Design review of a minibinder against a bacterial endonuclease domain-containing protein

Target sequence: MHQHRSSKLKSQRDESTPIIREQARDLRKRLTVAERQLWDRLRRKGLGLLKFRRQHPIGPYIVDFYCAKHDLIVEIDGEIHNSQTISDTQRTQELQRRGYRLIRFTNDQVLHHIEAVCAAILAECKKPQ

Starting binder sequence: MSLKEELIQYVKELGEDYDEQIDKAETAYNAAKADGSPLFKRIASIFAEIIIELKKQKKEAEQ

This is the structural model for those sequences.
Amino acid sequence: MHQHRSSKLKSQRDESTPIIREQARDLRKRLTVAERQLWDRLRRKGLGLLKFRRQHPIGPYIVDFYCAKHDLIVEIDGEIHNSQTISDTQRTQELQRRGYRLIRFTNDQVLHHIEAVCAAILAECKKPQ
Amino acid sequence: MSLKEELIQYVKELGEDYDEQIDKAETAYNAAKADGSPLFKRIASIFAEIIIELKKQKKEAEQ
């Protein structure tokens, strides 16, 4: 009589999970730093006298930064993984269907090119609606 | 106010004199150029114009 050792299989899965969890924590930390740095430029109408809100709810989504005057959503996405394809596309399409404009910046763009990012935000706001 | 004029004003808020403003604009230009995405190609083009304008203003102010 042979039986599967389901408890042994569960313990072996734990060995690969810690590596994945460490990678996820490192990604979140870098995204959190980038979000804070961009917020420091957007808060208190610090960029072009535009009012931005942070972590703003829109339907089932929470967006990183939102300017109501221009219906503009600004988000910071990591570049470490191409998992941005399907779920990000669906989210983008739904937000656009609801009437919002969305621009995305990579973590590296915000951390290393913040002035160019701020200029791009201003340029997007100057586009005709 | 045009987009170029608004971005010049933004850059002027980043530095106290023309040298610092030009340095900030050149840094932003180089970063956007190196990125190469469609959005940042547009931003690089605008910063190139801004750098020319700031250098012109600096020269006029020195006269």

The site on this endonuclease domain-containing protein centred on a helical stretch from Glu115 to Lys126, where Ala116, Ala119, Ala120 and Ala123 formed a nonpolar face. The 63-residue, three-helix binder covered it with Leu3, Leu7 and Tyr10 from helix 1 and Leu39, Phe40, Ile43 and Phe47 from helix 3, while helix 2 reached target Gln109 and His113. All structures and binding changes were computed, and none was confirmed by measurement. Each round started from the best design so far, the parent sequence.

Round 1 made L3F in helix 1, where Leu3 lay against target Ala123 and Lys126. The substitution was predicted to hurt binding. Phe3 met the same residues, but binder Met1 lost its backbone hydrogen bond to target Lys126, so the ring may have displaced the start of the chain.

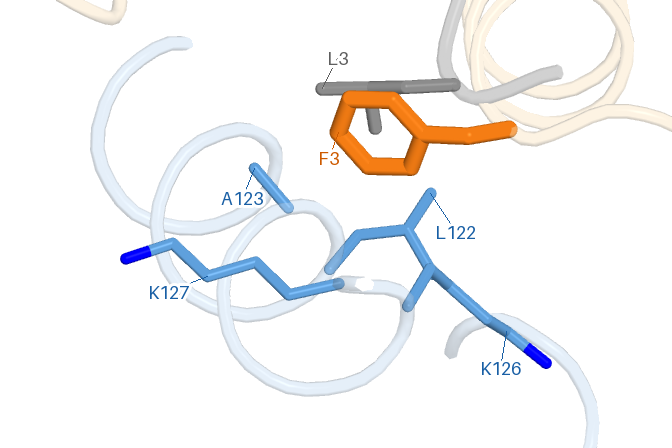
L3F beside target Ala123 and Lys126, with the old side chain gray, the new one orange and target residues blue. Dashes in these pictures mark polar contacts in a single prediction; the text counts only contacts that most of the models share.

Round 2 combined A28H in helix 2 with F47L in helix 3. Ala28 had grazed target Glu115 and Ala116, and Phe47 had rested on target Ala119. The model estimated that the pair greatly diminished binding. No reliable bound arrangement emerged, so crowding by histidine and loss of the ring remained only possible causes.

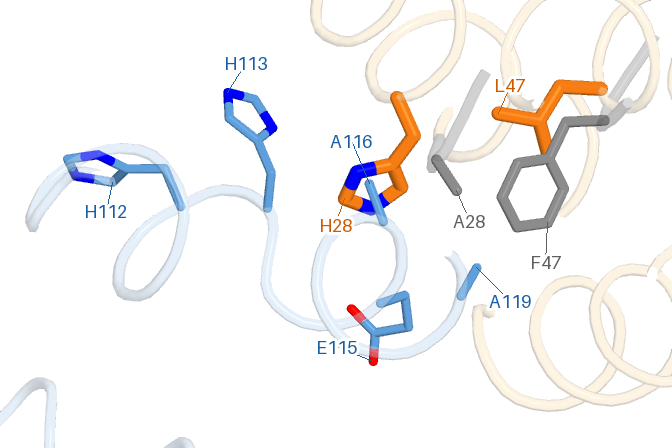
A28H and F47L with target Glu115, Ala116 and Ala119.

Round 3 paired L3F, beside target Ala123 and Lys126, with D35M in helix 2, where Asp35 hydrogen-bonded to target Gln109. Introducing both decreased predicted affinity. Met35 reached target Gln109, His113 and Ala116, and Phe3 added target Leu122, but binder Leu7 and Leu14 parted from target Leu122 and Glu115, respectively. Given round 1, Phe3 was the likelier cause.

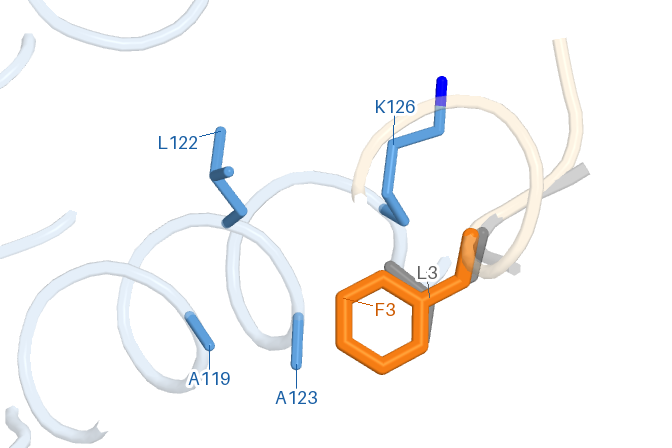
L3F with target Leu122, Ala123 and Lys126.

Round 4 made Y10F and A31V. Tyr10 had touched target Leu47, Cys118 and Leu122 and hydrogen-bonded to Glu115, while Ala31 in helix 2 met target His113. Together they hurt modelled binding. Phe10 kept only a packing contact with target Glu115 and left Leu122, and Val31 added target Ala116. Either the lost contacts or the added bulk could have been responsible.

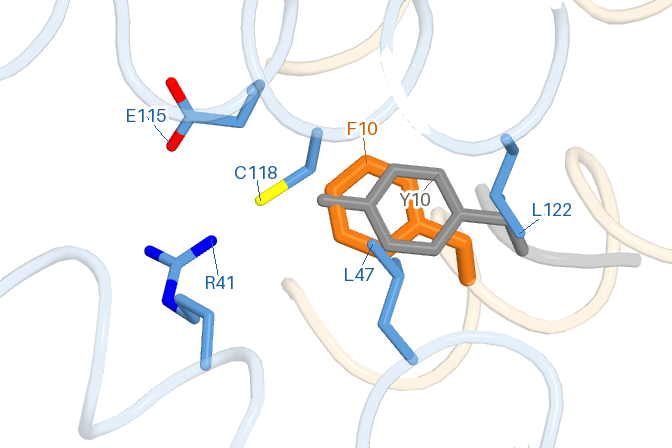
Y10F with target Leu47, Glu115, Cys118 and Leu122.

Round 5 tried Y10F, again removing the hydroxyl bonded to target Glu115, with I43L in helix 3, where Ile43 covered target Ala116, Ala119 and Ala120. The model estimated that this boosted binding, and both entered the parent sequence. Phe10 now retained target Leu122, Leu43 sat on target Ala119 and Ala120, and binder Lys24 formed a salt bridge with target Glu115. The contrast with round 4 suggested that the partner substitution mattered, perhaps because leucine fitted the alanine face better.

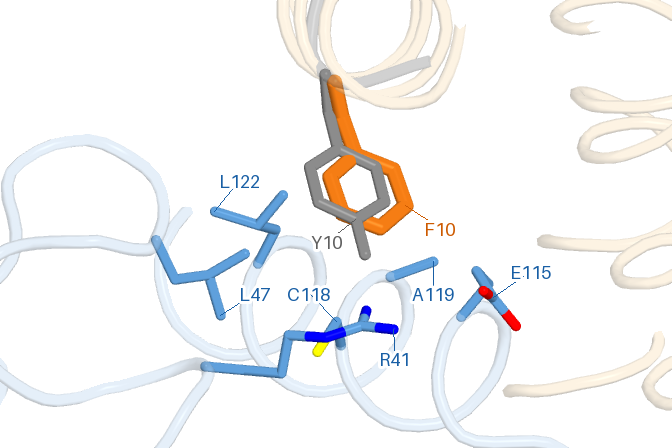
Y10F with target Leu47, Glu115, Ala119 and Leu122.

Round 6 made L7A in helix 1, shortening a side chain that rested on target Ala119. Predicted affinity fell sharply, and the binder could no longer be placed with confidence. A target alanine protrudes very little, so leucine's length was probably needed to fill the space between the helices.

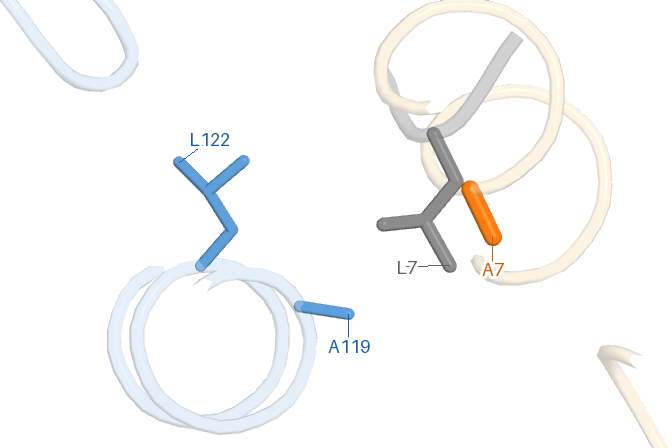
L7A with target Ala119 and Leu122.

Round 7 put K24P and D35Q into helix 2, at the salt bridge to target Glu115 and the hydrogen bond to target Gln109. The pair was predicted to hurt binding severely, and the complex was too uncertain to interpret. Proline disrupts helical hydrogen bonding, making it the main suspect, though it was not tested alone.

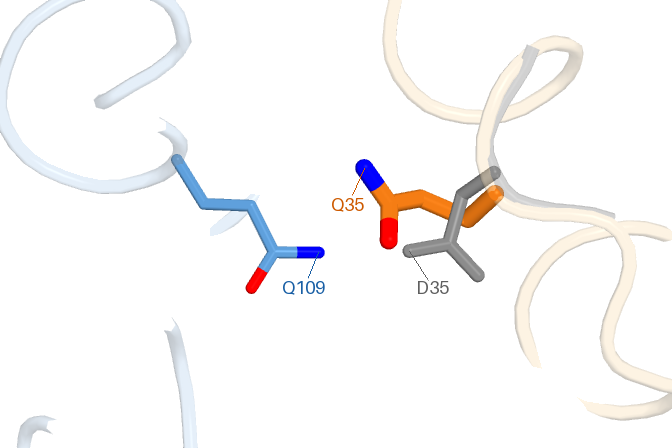
D35Q near target Gln109, with the variant laid onto the parent's pose.

Round 8 combined S2E, at a loop position with no lasting target contact, and A31N, next to target His113. The model estimated a large loss of binding. Glu2 found no steady partner and Asn31 still met His113, so the contacts did not explain it.

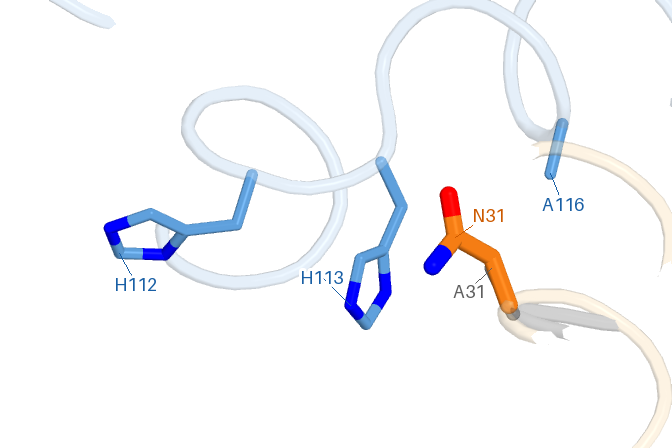
A31N with target His112, His113 and Ala116.

Round 9 made L39A and F40L in helix 3. Leu39 had touched target Ala120, and Phe40 had spanned target Phe105, Ala116 and Ala120. Introducing them greatly decreased computed affinity. Ala39 met target Ile103, Leu40 met target Gln109 and Ala116, and binder Arg42 came near the similarly charged target Lys127. Uncovering Phe105 and Ala120 probably weakened the hydrophobic centre, and repulsion may have added to the cost.

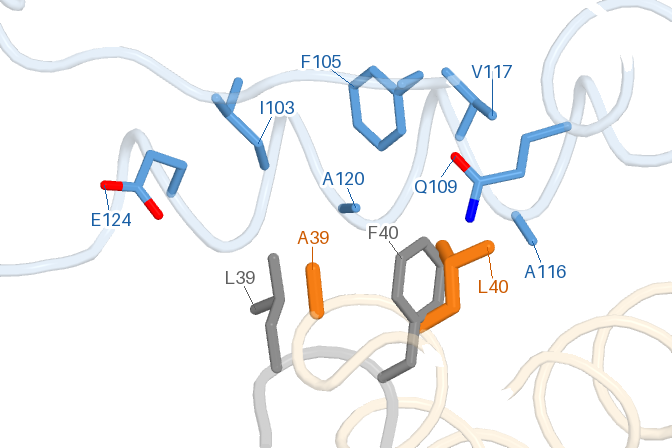
L39A and F40L with target Ile103, Phe105, Ala116 and Ala120.

Round 10 made F10M, replacing the ring that lay among target Leu47, Glu115, Cys118 and Leu122. This helped predicted binding and was carried forward. Met10 kept all but Leu122, which binder Leu3 picked up, and binder Leu14 reached target Arg41. The flexible side chain may have let helix 1 settle more comfortably.

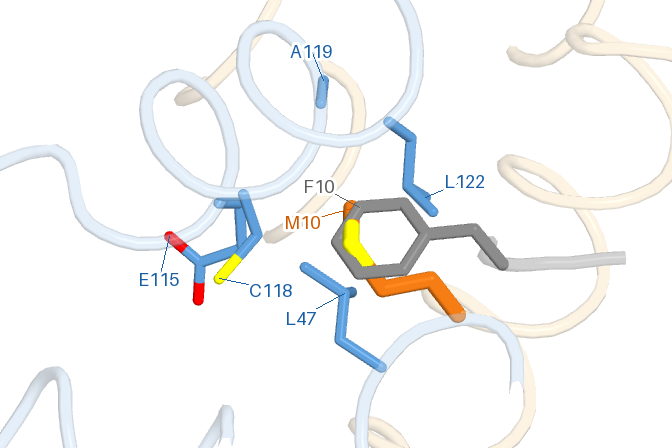
F10M with target Leu47, Glu115, Cys118 and Leu122.

Round 11 made A28I and D35F in helix 2, where Ala28 touched target Glu115 and Asp35 by then only brushed target Gln109. The model estimated stronger binding, and both joined the parent sequence. Ile28 covered target Glu115 and Ala116, and Phe35 lay on target Gln109 and His113. Binder Met10 traded target Glu115 for Ala119, and binder Arg42 hydrogen-bonded to the backbone of target Ala123. The broader packing apparently outweighed losing the Lys24 salt bridge and the contact of Leu14 with target Arg41, though neither substitution could be credited alone.

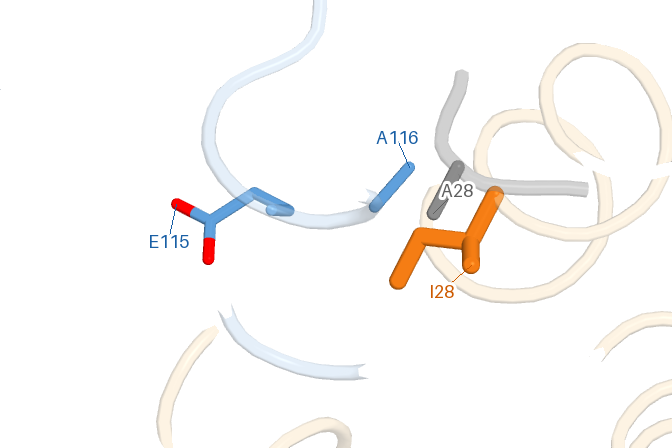
A28I with target Glu115 and Ala116.

Round 12 made E13T at a helix 1 position with no stable target contact. Predicted affinity was essentially unchanged, and the parent sequence stood. Thr13 did not engage the target either, which probably explained the indifference.

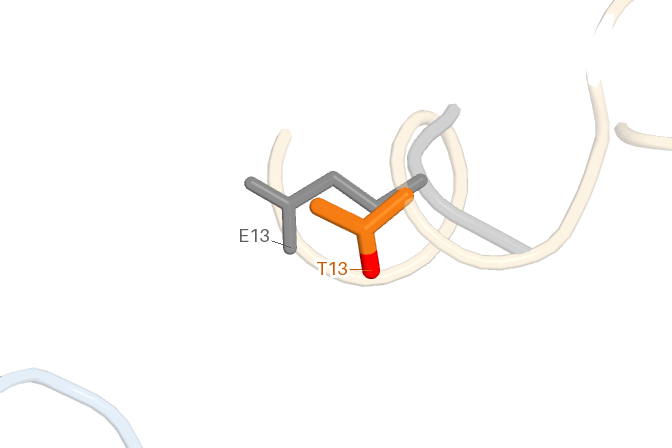
E13T, with no target residue close enough to draw.

Round 13 made M1L at the N-terminus, whose backbone hydrogen-bonded to target Lys126. It neither helped nor hurt modelled binding and was not kept. Leu1 made the same bond, consistent with an interaction that did not rely on the side chain.

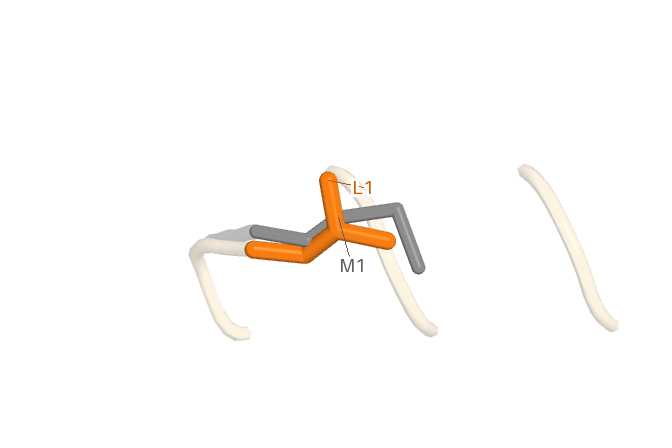
M1L, with no target residue close enough to draw.

Round 14 combined A31T, beside target His113, with S45K, at a helix 3 position without a regular target partner. The model estimated no real change in binding, and neither was retained. Thr31 added target Ala116, seemingly to little effect, and Lys45 stayed unengaged.

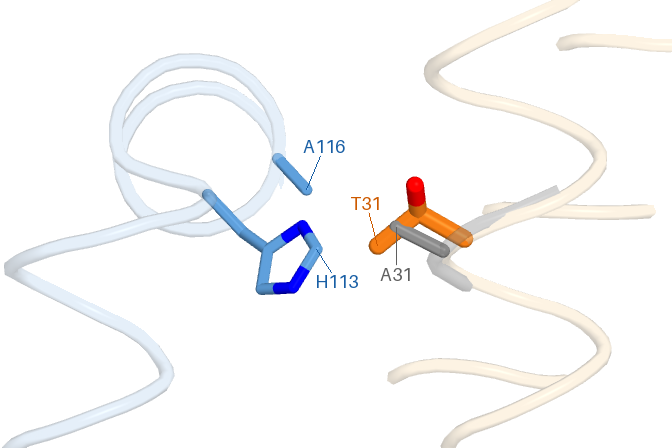
A31T with target His113 and Ala116.

Round 15 made L39A and R42K in helix 3. Leu39 had covered target Ile103 and Ala120, and Arg42 had bonded to the backbone of target Ala123. The pair decreased predicted affinity. Neither new residue held a target contact, and binder Leu7 and Phe40 lost target Leu122 and Ala116, respectively. Shortening both side chains may have loosened the surrounding interface.

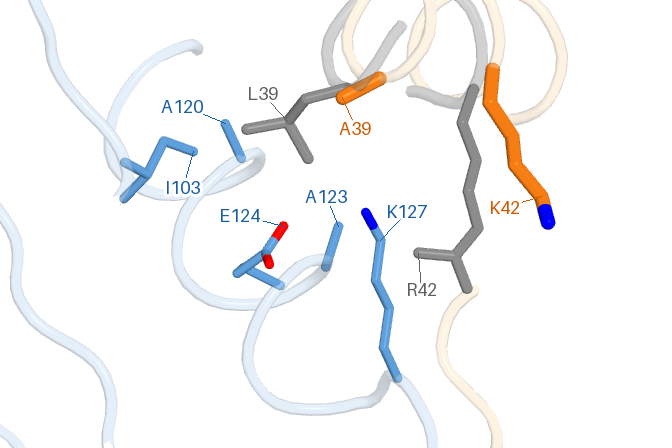
L39A and R42K with target Ile103, Ala120 and Ala123.

Round 16 made A31K, again beside target His113. Computed binding was neither helped nor hurt, so Ala31 stayed. Lys31 kept that contact, binder Leu39 gained target Phe105, and binder Met1 lost its hydrogen bond, changes that may have offset one another.

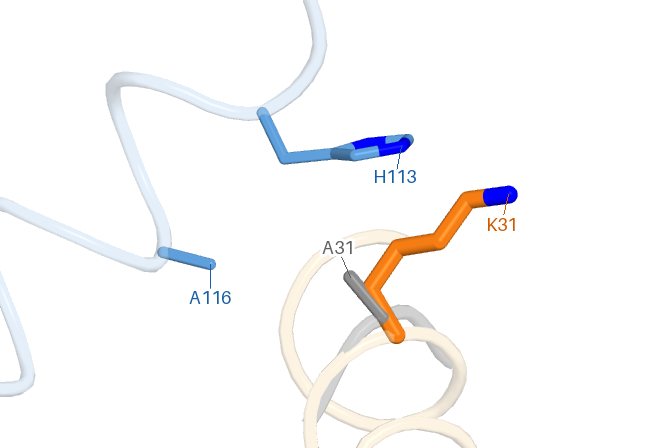
A31K with target His113 and Ala116.

The best design came from round 11. It carried Y10M (by way of phenylalanine), A28I, D35F and I43L, and was predicted to bind far better than the start, with a confidently modelled interface.

Final sequence: MSLKEELIQMVKELGEDYDEQIDKAETIYNAAKAFGSPLFKRLASIFAEIIIELKKQKKEAEQ

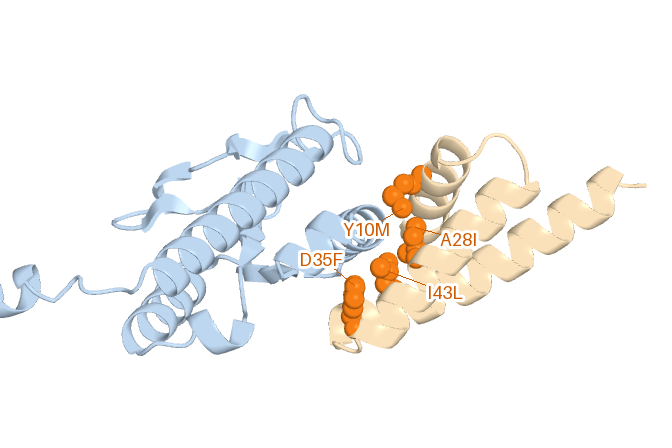
The final complex, with the target pale blue, the binder pale orange and the substituted side chains as orange spheres.

The predictions favored a binder that covered the target's alanine face with substantial nonpolar side chains: leucine at binder positions 3, 7, 39 and 43, phenylalanine at 40 and 47, and flexible methionine rather than a ring at 10. Ile28 and Phe35 together extended that cover across target Gln109, His113, Glu115 and Ala116. Polar contacts sat at one end, where binder Glu6 and the Met1 backbone held target Lys126, and binder Arg42 reached the backbone of target Ala123. Binder positions 1, 13 and 45 tolerated the changes tried. Position 31 accepted threonine or lysine without gain, while valine and asparagine appeared only in losing pairs. The predictions argued against phenylalanine at 3 and alanine at 7 and, on the evidence of paired substitutions only, against proline at 24, histidine at 28 and smaller side chains at 39, 40, 42 and 47.